The target was a bacterial protein containing the N-terminal domain of the type II secretion system protein GspE.

Target sequence: MEQEFNPQFQKIGDILVHEGKISDSQLNSALAEQKVRKEKLGTVLLDQGLITEEDLVKVYSMQLGYELASDEALFSADPEVVQTIPEDFARQNMVLALRKSDTTIVIAMEDPEDLVAIDSLKRLTSLNPEVLVASPSGLNRALDQIYGKIRQAGESRRSSRKYQNYFWR

Starting minibinder: MTEEEREEILRLLEEALERGDEEAAQEIIDDFEYEYSNQSPEEVRLGLRLERRLRRFRRRRRR

Predicted starting complex, target first:
């Protein structure tokens, strides 16, 4: 008799076992290690190489009911769209603008139920946010890479033009 | 976890932040992760809220 499985009522580890990403034995071992390390279960499983970050954010997607923003989507974000959101706001709220249309802006968020951030995004962009869930580490890497490039290009371009013209590297 | 436990964790975090005790706030989050390791959806939501609250406090103090 197959038991009804509904992720909105299941624990993270149990979903991972049900999806075949880890065994019950691996889950139990990770829970024991987690108590020694005082870390999230997901972090322990990642460190053990048993799951990927995409596995974890898929579990969050299933538990919370939001579409997943893959690492590919995060790193493919157009810097011009990303710049519509100030870097401090993006880091403070753990959000990343991915793409936009005439009426909507697609936003990856660590916490897709952060209604205050969503209201702020609507005001900042004058667009309707469509929210995807993303892992905090994926977001941090994408934020660092994309906003880092924007900052360095702006500061480097200004400094380079003042000190050395167009041959500075 | 019970609703009373959830409200207590939130209250403790806010009290730590009101007195500016960032280390106590981090410890409350760490204790939550230790106590509720194999998280239900509700526990995931609470963890996200706790982390968001501390992150906003840290960035405001640096500004």
């Amino acid at each position: 008799m197959e038991q009804e499985f509904n992720p909105q009522f299941q624990k993270i580890g149990d979903i991972l076992v049900h999806e075949g990403k880890i065994s019950d034995s691996q889950l139990n071992s990770a829970l024991a290690e987690q108590k020694v390390r005082k870390e999230k279960l997901g972090t322990v499983l990642l460190d053990q190489g048993l799951i990927t970050e995409e596995d974890l954010v898929k579990v969050y997607s299933m538990q919370l009911g939001y579409e997943l923003a893959s690492d590919e989507a995060l790193f493919s974000a157009d810097p011009e769209v990303v710049q519509t959101i100030p870097e401090d706001f993006a880091r403070q709220n753990m959000v990343l603008a991915l793409r936009k249309s005439d009426t909507t802006i697609v936003i990856a968020m660590e916490d897709p139920e952060d209604l205050v951030a969503i209201d702020s995004l609507k005001r900042l962009t004058s667009l309707n946010p469509e929210v995807l869930v993303a892992s905090p580490s994926g977001l941090n890497r994408a934020l660092d890479q994309i906003y880092g490039k924007i900052r360095q290009a702006g500061e480097s371009r200004r400094s380079s033009r003042k000190y050395q013209n167009y041959f500075w590297r | 976890m019970t609703e009373e436990e959830r409200e207590e964790i939130l209250r403790l975090l806010e009290e730590a932040l009101e007195r500016g005790d960032e280390e106590a706030a981090q410890e409350i989050i760490d204790d939550f992760e230790y106590e509720y390791s194999n998280q239900s959806p509700e526990e995931v939501r609470l963890g996200l809220r706790l982390e968001r609250r501390l992150r906003r406090f840290r960035r405001r103090r640096r500004r």

All structures and binding effects here were predicted from computer models, and none was measured.

## Round 1: Positions 49 and 63

Swapping the binder's Arg49 to Tyr and Arg63 to Ala made no real difference to predicted binding. Tyr49 only grazed the target's Asp111, as the arginine had, and neither residue at binder position 63 held a lasting contact. The starting design remained the running best.

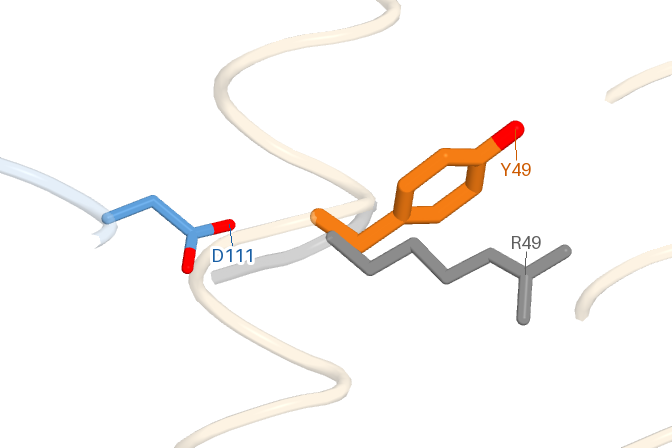
Arg49 to Tyr near Asp111, with the old side chain in gray, the new one in orange and target residues in blue. The close-ups each come from a single predicted structure, whose polar contacts are dashed; only those that persist from model to model count as bonds in the text.

## Round 2: Positions 14 and 59

Versus the running best, a binder with Glu14 to Arg and Arg59 to Ala was predicted to bind about equally well. Position 14 stayed clear of the target. Arg59 had rested against the target's Arg91 and Gln92, and alanine kept only the Gln92 contact, suggesting that the long side chain added little. Neither swap was kept.

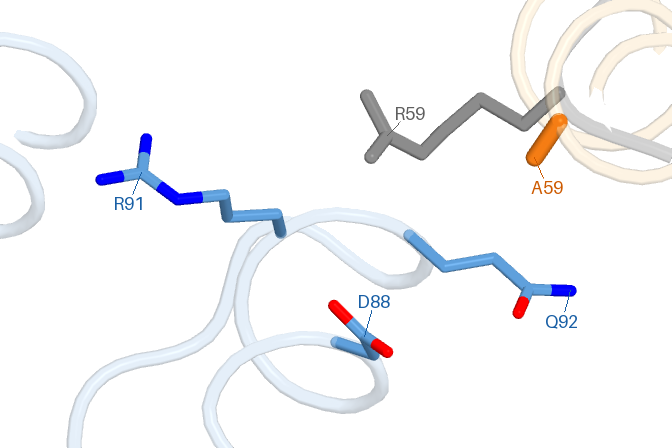
Arg59 to Ala, with the target's Asp88, Arg91 and Gln92.

## Round 3: Positions 33 and 55

Following Glu33 to Lys and Arg55 to Ala, predicted binding was reduced, and the pair was dropped. Glu33 had lain against the target's Lys40 and made a backbone hydrogen bond to its Gln34. Arg55 had formed a salt bridge with the target's Glu110, touched Met94 and hydrogen-bonded to the backbone of Gln92.

The variant could not be placed reliably on the target, so its contacts are unknown. Putting one lysine beside another and removing a salt bridge could both have hurt.

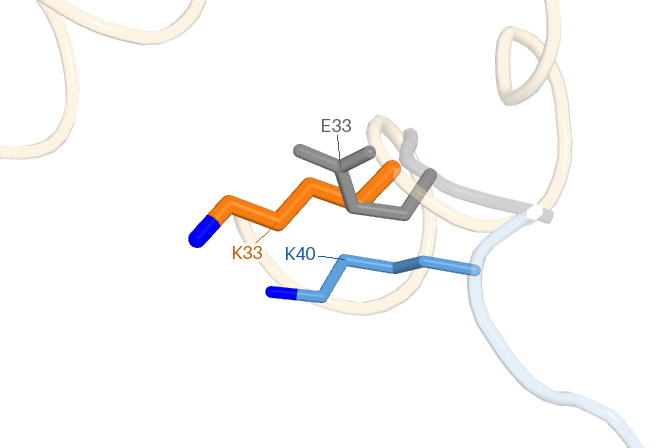
Glu33 to Lys beside the target's Lys40.

## Round 4: Position 55

This round looked at Arg55 to Trp alone, and the prediction was essentially unchanged. Tryptophan gave up the arginine's salt bridge and hydrogen bond and merely brushed the target's Gln92, while the binder's Gln39 and Val44 lost touch with the target's Ile12.

Arginine was evidently replaceable here. That cast some suspicion on Lys33 in the previous round, though alanine and tryptophan need not behave alike. Arg55 stayed.

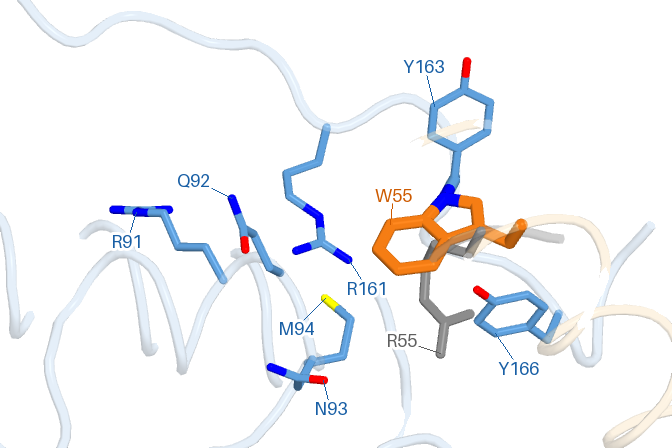
Arg55 to Trp, with target residues including Arg91, Gln92, Asn93 and Met94.

## Round 5: Positions 40 and 44

Ser40 to Thr with Val44 to Thr gave a predicted improvement on the running best. In the binder's loop, Thr40 settled against the target's Lys11, which serine had hardly reached. Early in the third helix, Val44 had touched the target's Ile12 and Tyr60, whereas Thr44 touched Tyr60 and Leu64 and hydrogen-bonded to Gln63. The binder's Glu33 also gained a salt bridge with the target's Lys40.

Threonine is about the size of valine but carries a hydroxyl, which plausibly suited this partly polar patch. The two swaps shared the credit, and both were carried forward.

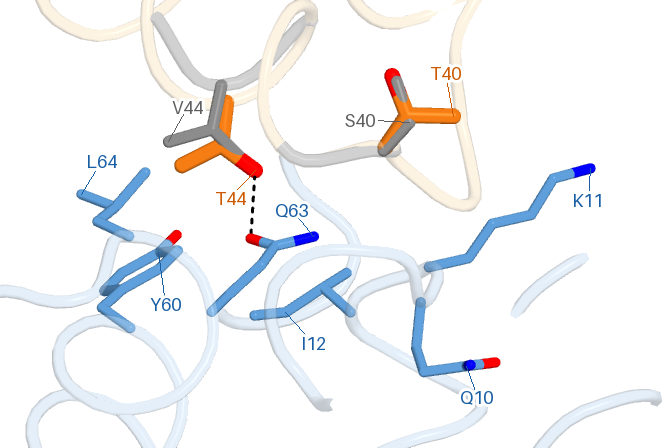
Val44 to Thr and Ser40 to Thr, with target residues including Lys11, Tyr60, Gln63 and Leu64.

## Round 6: Position 41

Compared with the running best, Pro41 to Glu was expected to bind about as well. Proline, at the start of the third helix, had touched the target's Gln8 and Gln63. Glutamate kept only Gln63 and formed no salt bridge, and farther away the binder's Arg56 lost its hydrogen bond to the target's Asn93. Proline was retained.

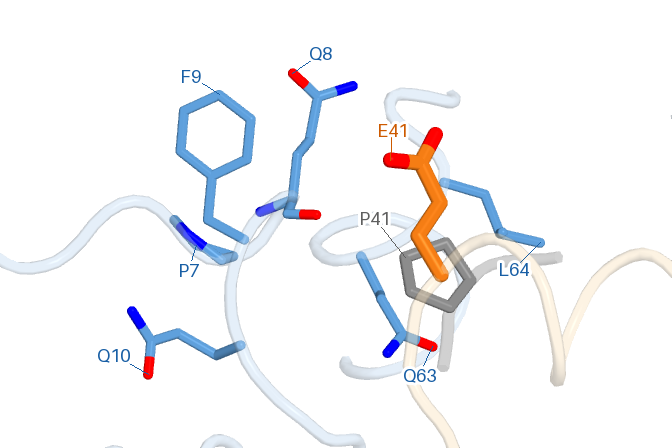
Pro41 to Glu, with target residues including Gln8, Phe9 and Gln63.

## Round 7: Position 56

After Arg56 to Trp, modelled binding was about the same. The hydrogen bond to the target's Asn93 gave way to a ring lying against its Gln92. Elsewhere, the binder's Asp31 and Glu33 lost their salt bridges, while its Asn38 gained contact with the target's Leu41. These changes may have offset one another, and the swap was not kept.

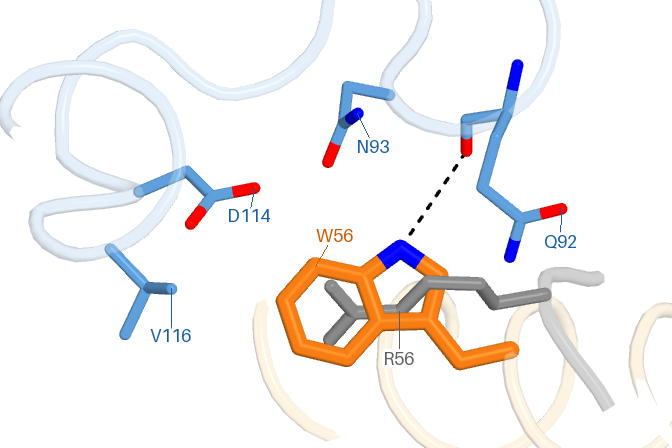
Arg56 to Trp, with the target's Gln92, Asn93, Asp114 and Val116.

## Round 8: Positions 35, 44 and 49

Next came Glu35 to Lys, Thr44 to Asn and Arg49 to Met, and the predicted call was weaker binding. Asn44 reproduced threonine's contacts, including the hydrogen bond to the target's Gln63, and Met49 remained marginal. The binder's new Lys35 lost glutamate's faint contact with the target's own Lys35, and the neighboring binder residue Tyr34 lost its hold on that lysine too.

The charge reversal may have been unwelcome, but the contacts did not clearly explain the decline. All three swaps were discarded.

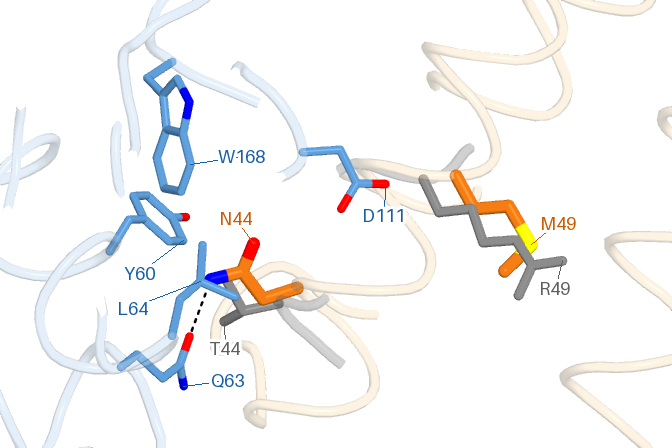
Thr44 to Asn and Arg49 to Met, with target residues including Tyr60, Gln63, Leu64 and Asp111.

## Round 9: Position 51

Glu51 to Lys, on its own, was predicted to improve on the running best. In the starting design, Glu51 had formed a salt bridge with the target's Lys40, but by now it sat close to the target's Glu110, acid against acid. Lysine made only glancing contact with Glu110, so the gain more likely came from relieving repulsion than from a new bond.

The binder's Asn38 and Pro41 also gained contact with the target's Leu41 and Phe9, respectively, although its Asp31 lost a salt bridge. Lys51 was carried forward.

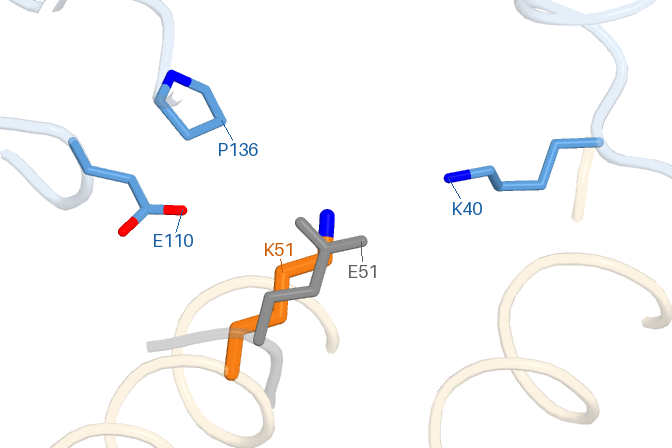
Glu51 to Lys, with the target's Lys40, Glu110 and Pro136.

## Round 10: Positions 37, 38 and 44

Against the running best, Ser37 to Asp, Asn38 to Asp and Thr44 to Val were predicted to bind far worse. Ser37 had nestled against the target's Leu41 and hydrogen-bonded to its backbone. Asp37 traded that for a salt bridge with the target's Lys35. Asp38 still bonded to the target's backbone at Gly13, and now Ile12, but brought a negative charge close to Asp14. Val44 lost the target's Gln63 and Leu64.

Repulsion and lost hydrogen bonds probably outweighed the new bonds, though no single swap could be blamed. None was kept.

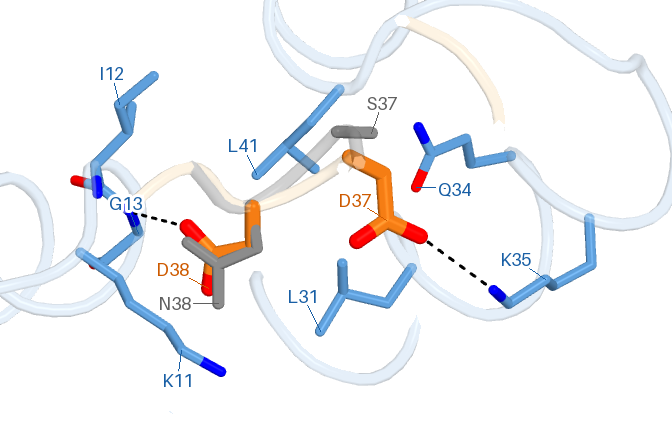
Asn38 to Asp and Ser37 to Asp, with target residues including Ile12, Gly13, Lys35 and Leu41.

## Round 11: Positions 34, 36 and 59

With Tyr34 to Ile, Tyr36 to Phe and Arg59 to Ala, predicted binding was enhanced. Ile34, in the second helix, preserved the backbone hydrogen bond to the target's Gln34 and the contact with Lys38, and it also reached Glu39. Position 36 had no persistent contact before or after, and Ala59 again kept only the target's Gln92.

A compact, branched side chain may have fitted better against that target loop. Ile34 was never tested alone, however, so the gain belonged to the trio, which joined the running best.

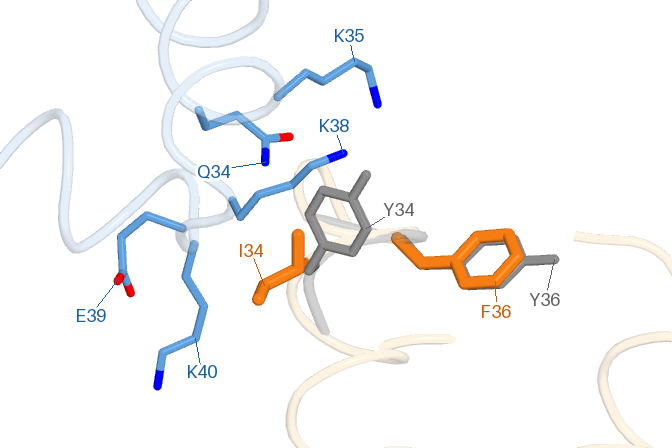
Tyr34 to Ile and Tyr36 to Phe, with target residues including Gln34, Lys38 and Glu39.

## Round 12: Positions 14, 53 and 63

Trying Glu14 to Arg, Arg53 to Glu and Arg63 to Gln left the prediction about where it was. Binder positions 14 and 53 stayed off the target, which probably explains why reversing their charges was tolerated. The last residue lost only a fleeting touch on the target's Gln92. The running best stood.

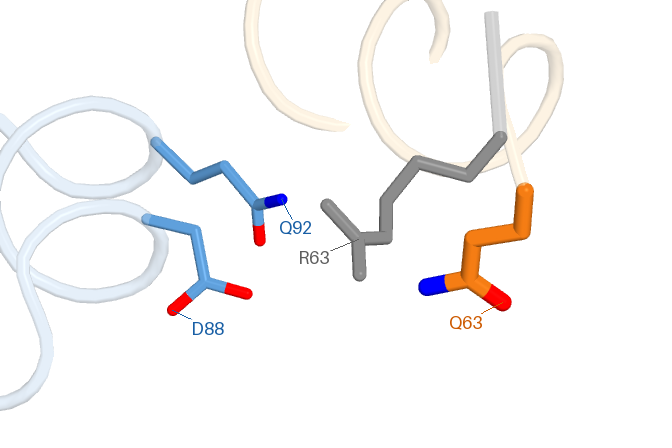
Arg63 to Gln, with the target's Asp88 and Gln92.

## Round 13: Positions 38, 55 and 56

Asn38 to Phe, Arg55 to Asp and Arg56 to His marked a large predicted regression. Phe38 touched the target's Leu27 and Leu31 among others, but lost asparagine's hydrogen bond to the Gly13 backbone and its contact with Leu41. Asp55 replaced a salt bridge to the target's Glu110 with like charges side by side. His56 lost both the hydrogen bond to the target's Asn93 and a salt bridge with Asp114.

Each arginine had tolerated tryptophan earlier, so the new repulsion, the altered loop or the combined losses seemed likelier causes than one missing arginine. The set was dropped.

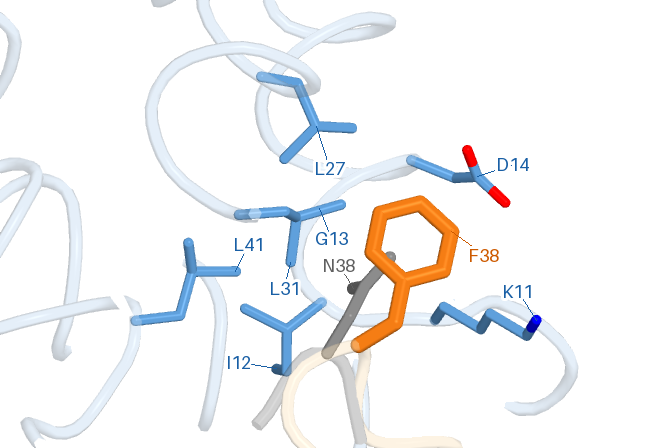
Asn38 to Phe, with target residues including Gly13, Leu27, Leu31 and Leu41.

## Round 14: Positions 34, 37 and 38

Versus the running best, Ile34 to Gln, Ser37 to Glu and Asn38 to Ser were expected to bind much worse. The glutamine kept only the contact with the target's Lys38. Glu37 left the target's Leu41 for a salt bridge with Lys40, and Ser38 moved from its Gly13 to Tyr60. The binder's Lys51 also ended up near the target's Lys40.

The loop had apparently slipped out of place, and again a new salt bridge did not make up for the losses. These swaps were set aside.

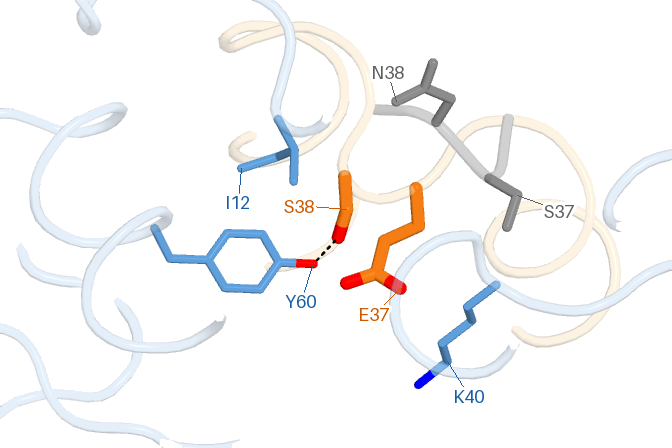
Asn38 to Ser and Ser37 to Glu, with the old binder laid onto the new pose beside the target's Ile12, Lys40 and Tyr60.

## Round 15: Position 28

Following Ile28 to Val, computed binding was practically unaltered. Neither side chain reached the target from this spot in the second helix, so trimming one carbon presumably mattered little. Isoleucine stayed.

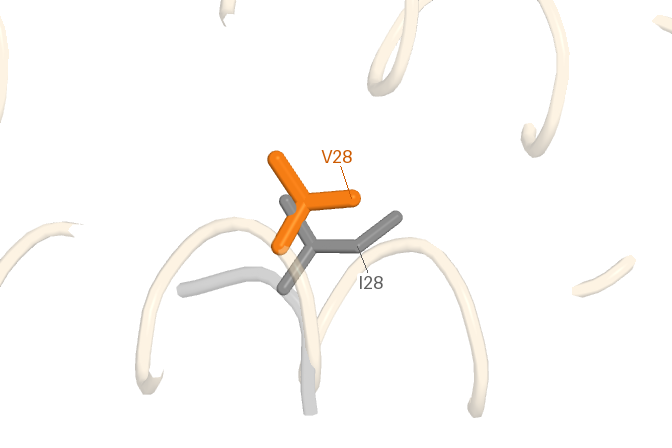
Ile28 to Val, with no target residue close enough to draw.

## Round 16: Position 61

For Arg61 to Asn, the predicted call was no appreciable effect. This position near the end of the third helix had no regular partner on the target, with or without its charge. The swap was not adopted.

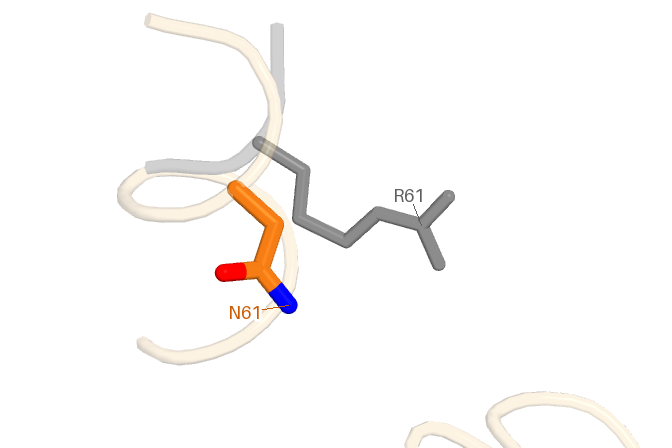
Arg61 to Asn, with no target residue near enough to show.

## Round 17: Positions 34, 44 and 52

Ile34 to Lys, Thr44 to Trp and Arg52 to His fell far behind the running best in predicted binding. Ile34 had leaned on the target's Lys38, Thr44 had fitted against its Tyr60, Gln63 and Leu64, and Arg52 had formed salt bridges with its Asp111 and Asp114.

No trustworthy arrangement emerged for the variant. Repulsion between lysines, crowding by tryptophan and lost salt bridges were all plausible causes. None of the swaps was kept.

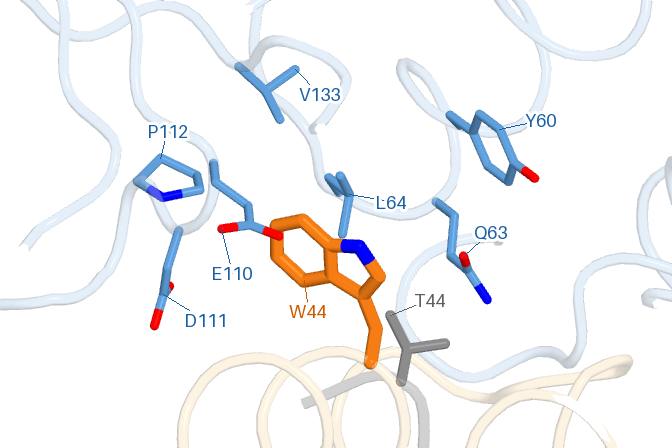
Thr44 to Trp, with target residues including Tyr60, Gln63 and Leu64.

## What this target wants from a binder

The best design overall came from round 11 and carried Tyr34 to Ile, Tyr36 to Phe, Ser40 to Thr, Val44 to Thr, Glu51 to Lys and Arg59 to Ala. It was predicted to bind far better than the starting design, with a confidently modelled interface.

Final minibinder: MTEEEREEILRLLEEALERGDEEAAQEIIDDFEIEFSNQTPEETRLGLRLKRRLRRFRARRRR

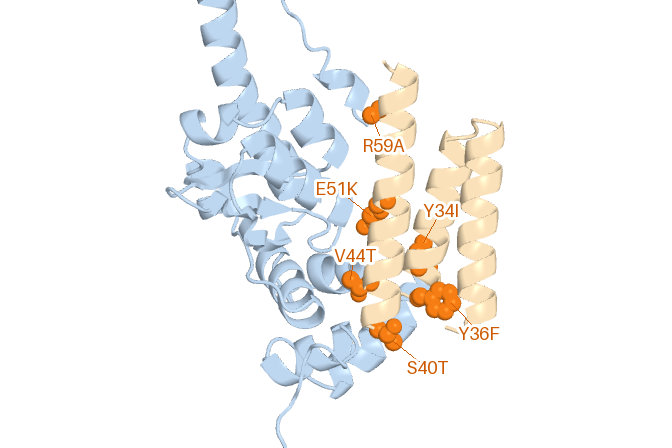
The final complex, with the target in pale blue, the binder in pale orange and side chains that differ from the start as orange spheres.

The predictions favored a binder loop of neutral, polar residues that hydrogen-bond to the target's backbone: Ser37 to Leu41, Asn38 to Gly13 and Gln39 to Ile12. Around that loop, they favored Glu33 facing the target's Lys40, a compact hydrophobic residue at 34, and threonines at 40 and 44, the latter bonding to the target's Gln63.

Along the third helix, the preferred design met the target's acidic patch with positive charge. Arg45 paired with Glu113, Arg52 with Asp111 and Asp114, Arg55 with Glu110 and Arg56 with Asp114, while Leu48 lay against Glu110 and Asp111. Lysine beat glutamate at 51, the only gain traced to a single swap. Binder positions 55 and 56 each tolerated tryptophan, and 14, 28, 49, 53, 61 and 63 mattered little in the swaps tried.

The predictions argued against acids near the target's Glu110 or Asp14, lysines at binder positions 33 to 35, a bulky residue at 44, and trading the loop's backbone hydrogen bonds for salt bridges. Most of those warnings came from combined swaps, so they are firmer as a pattern than for any one residue.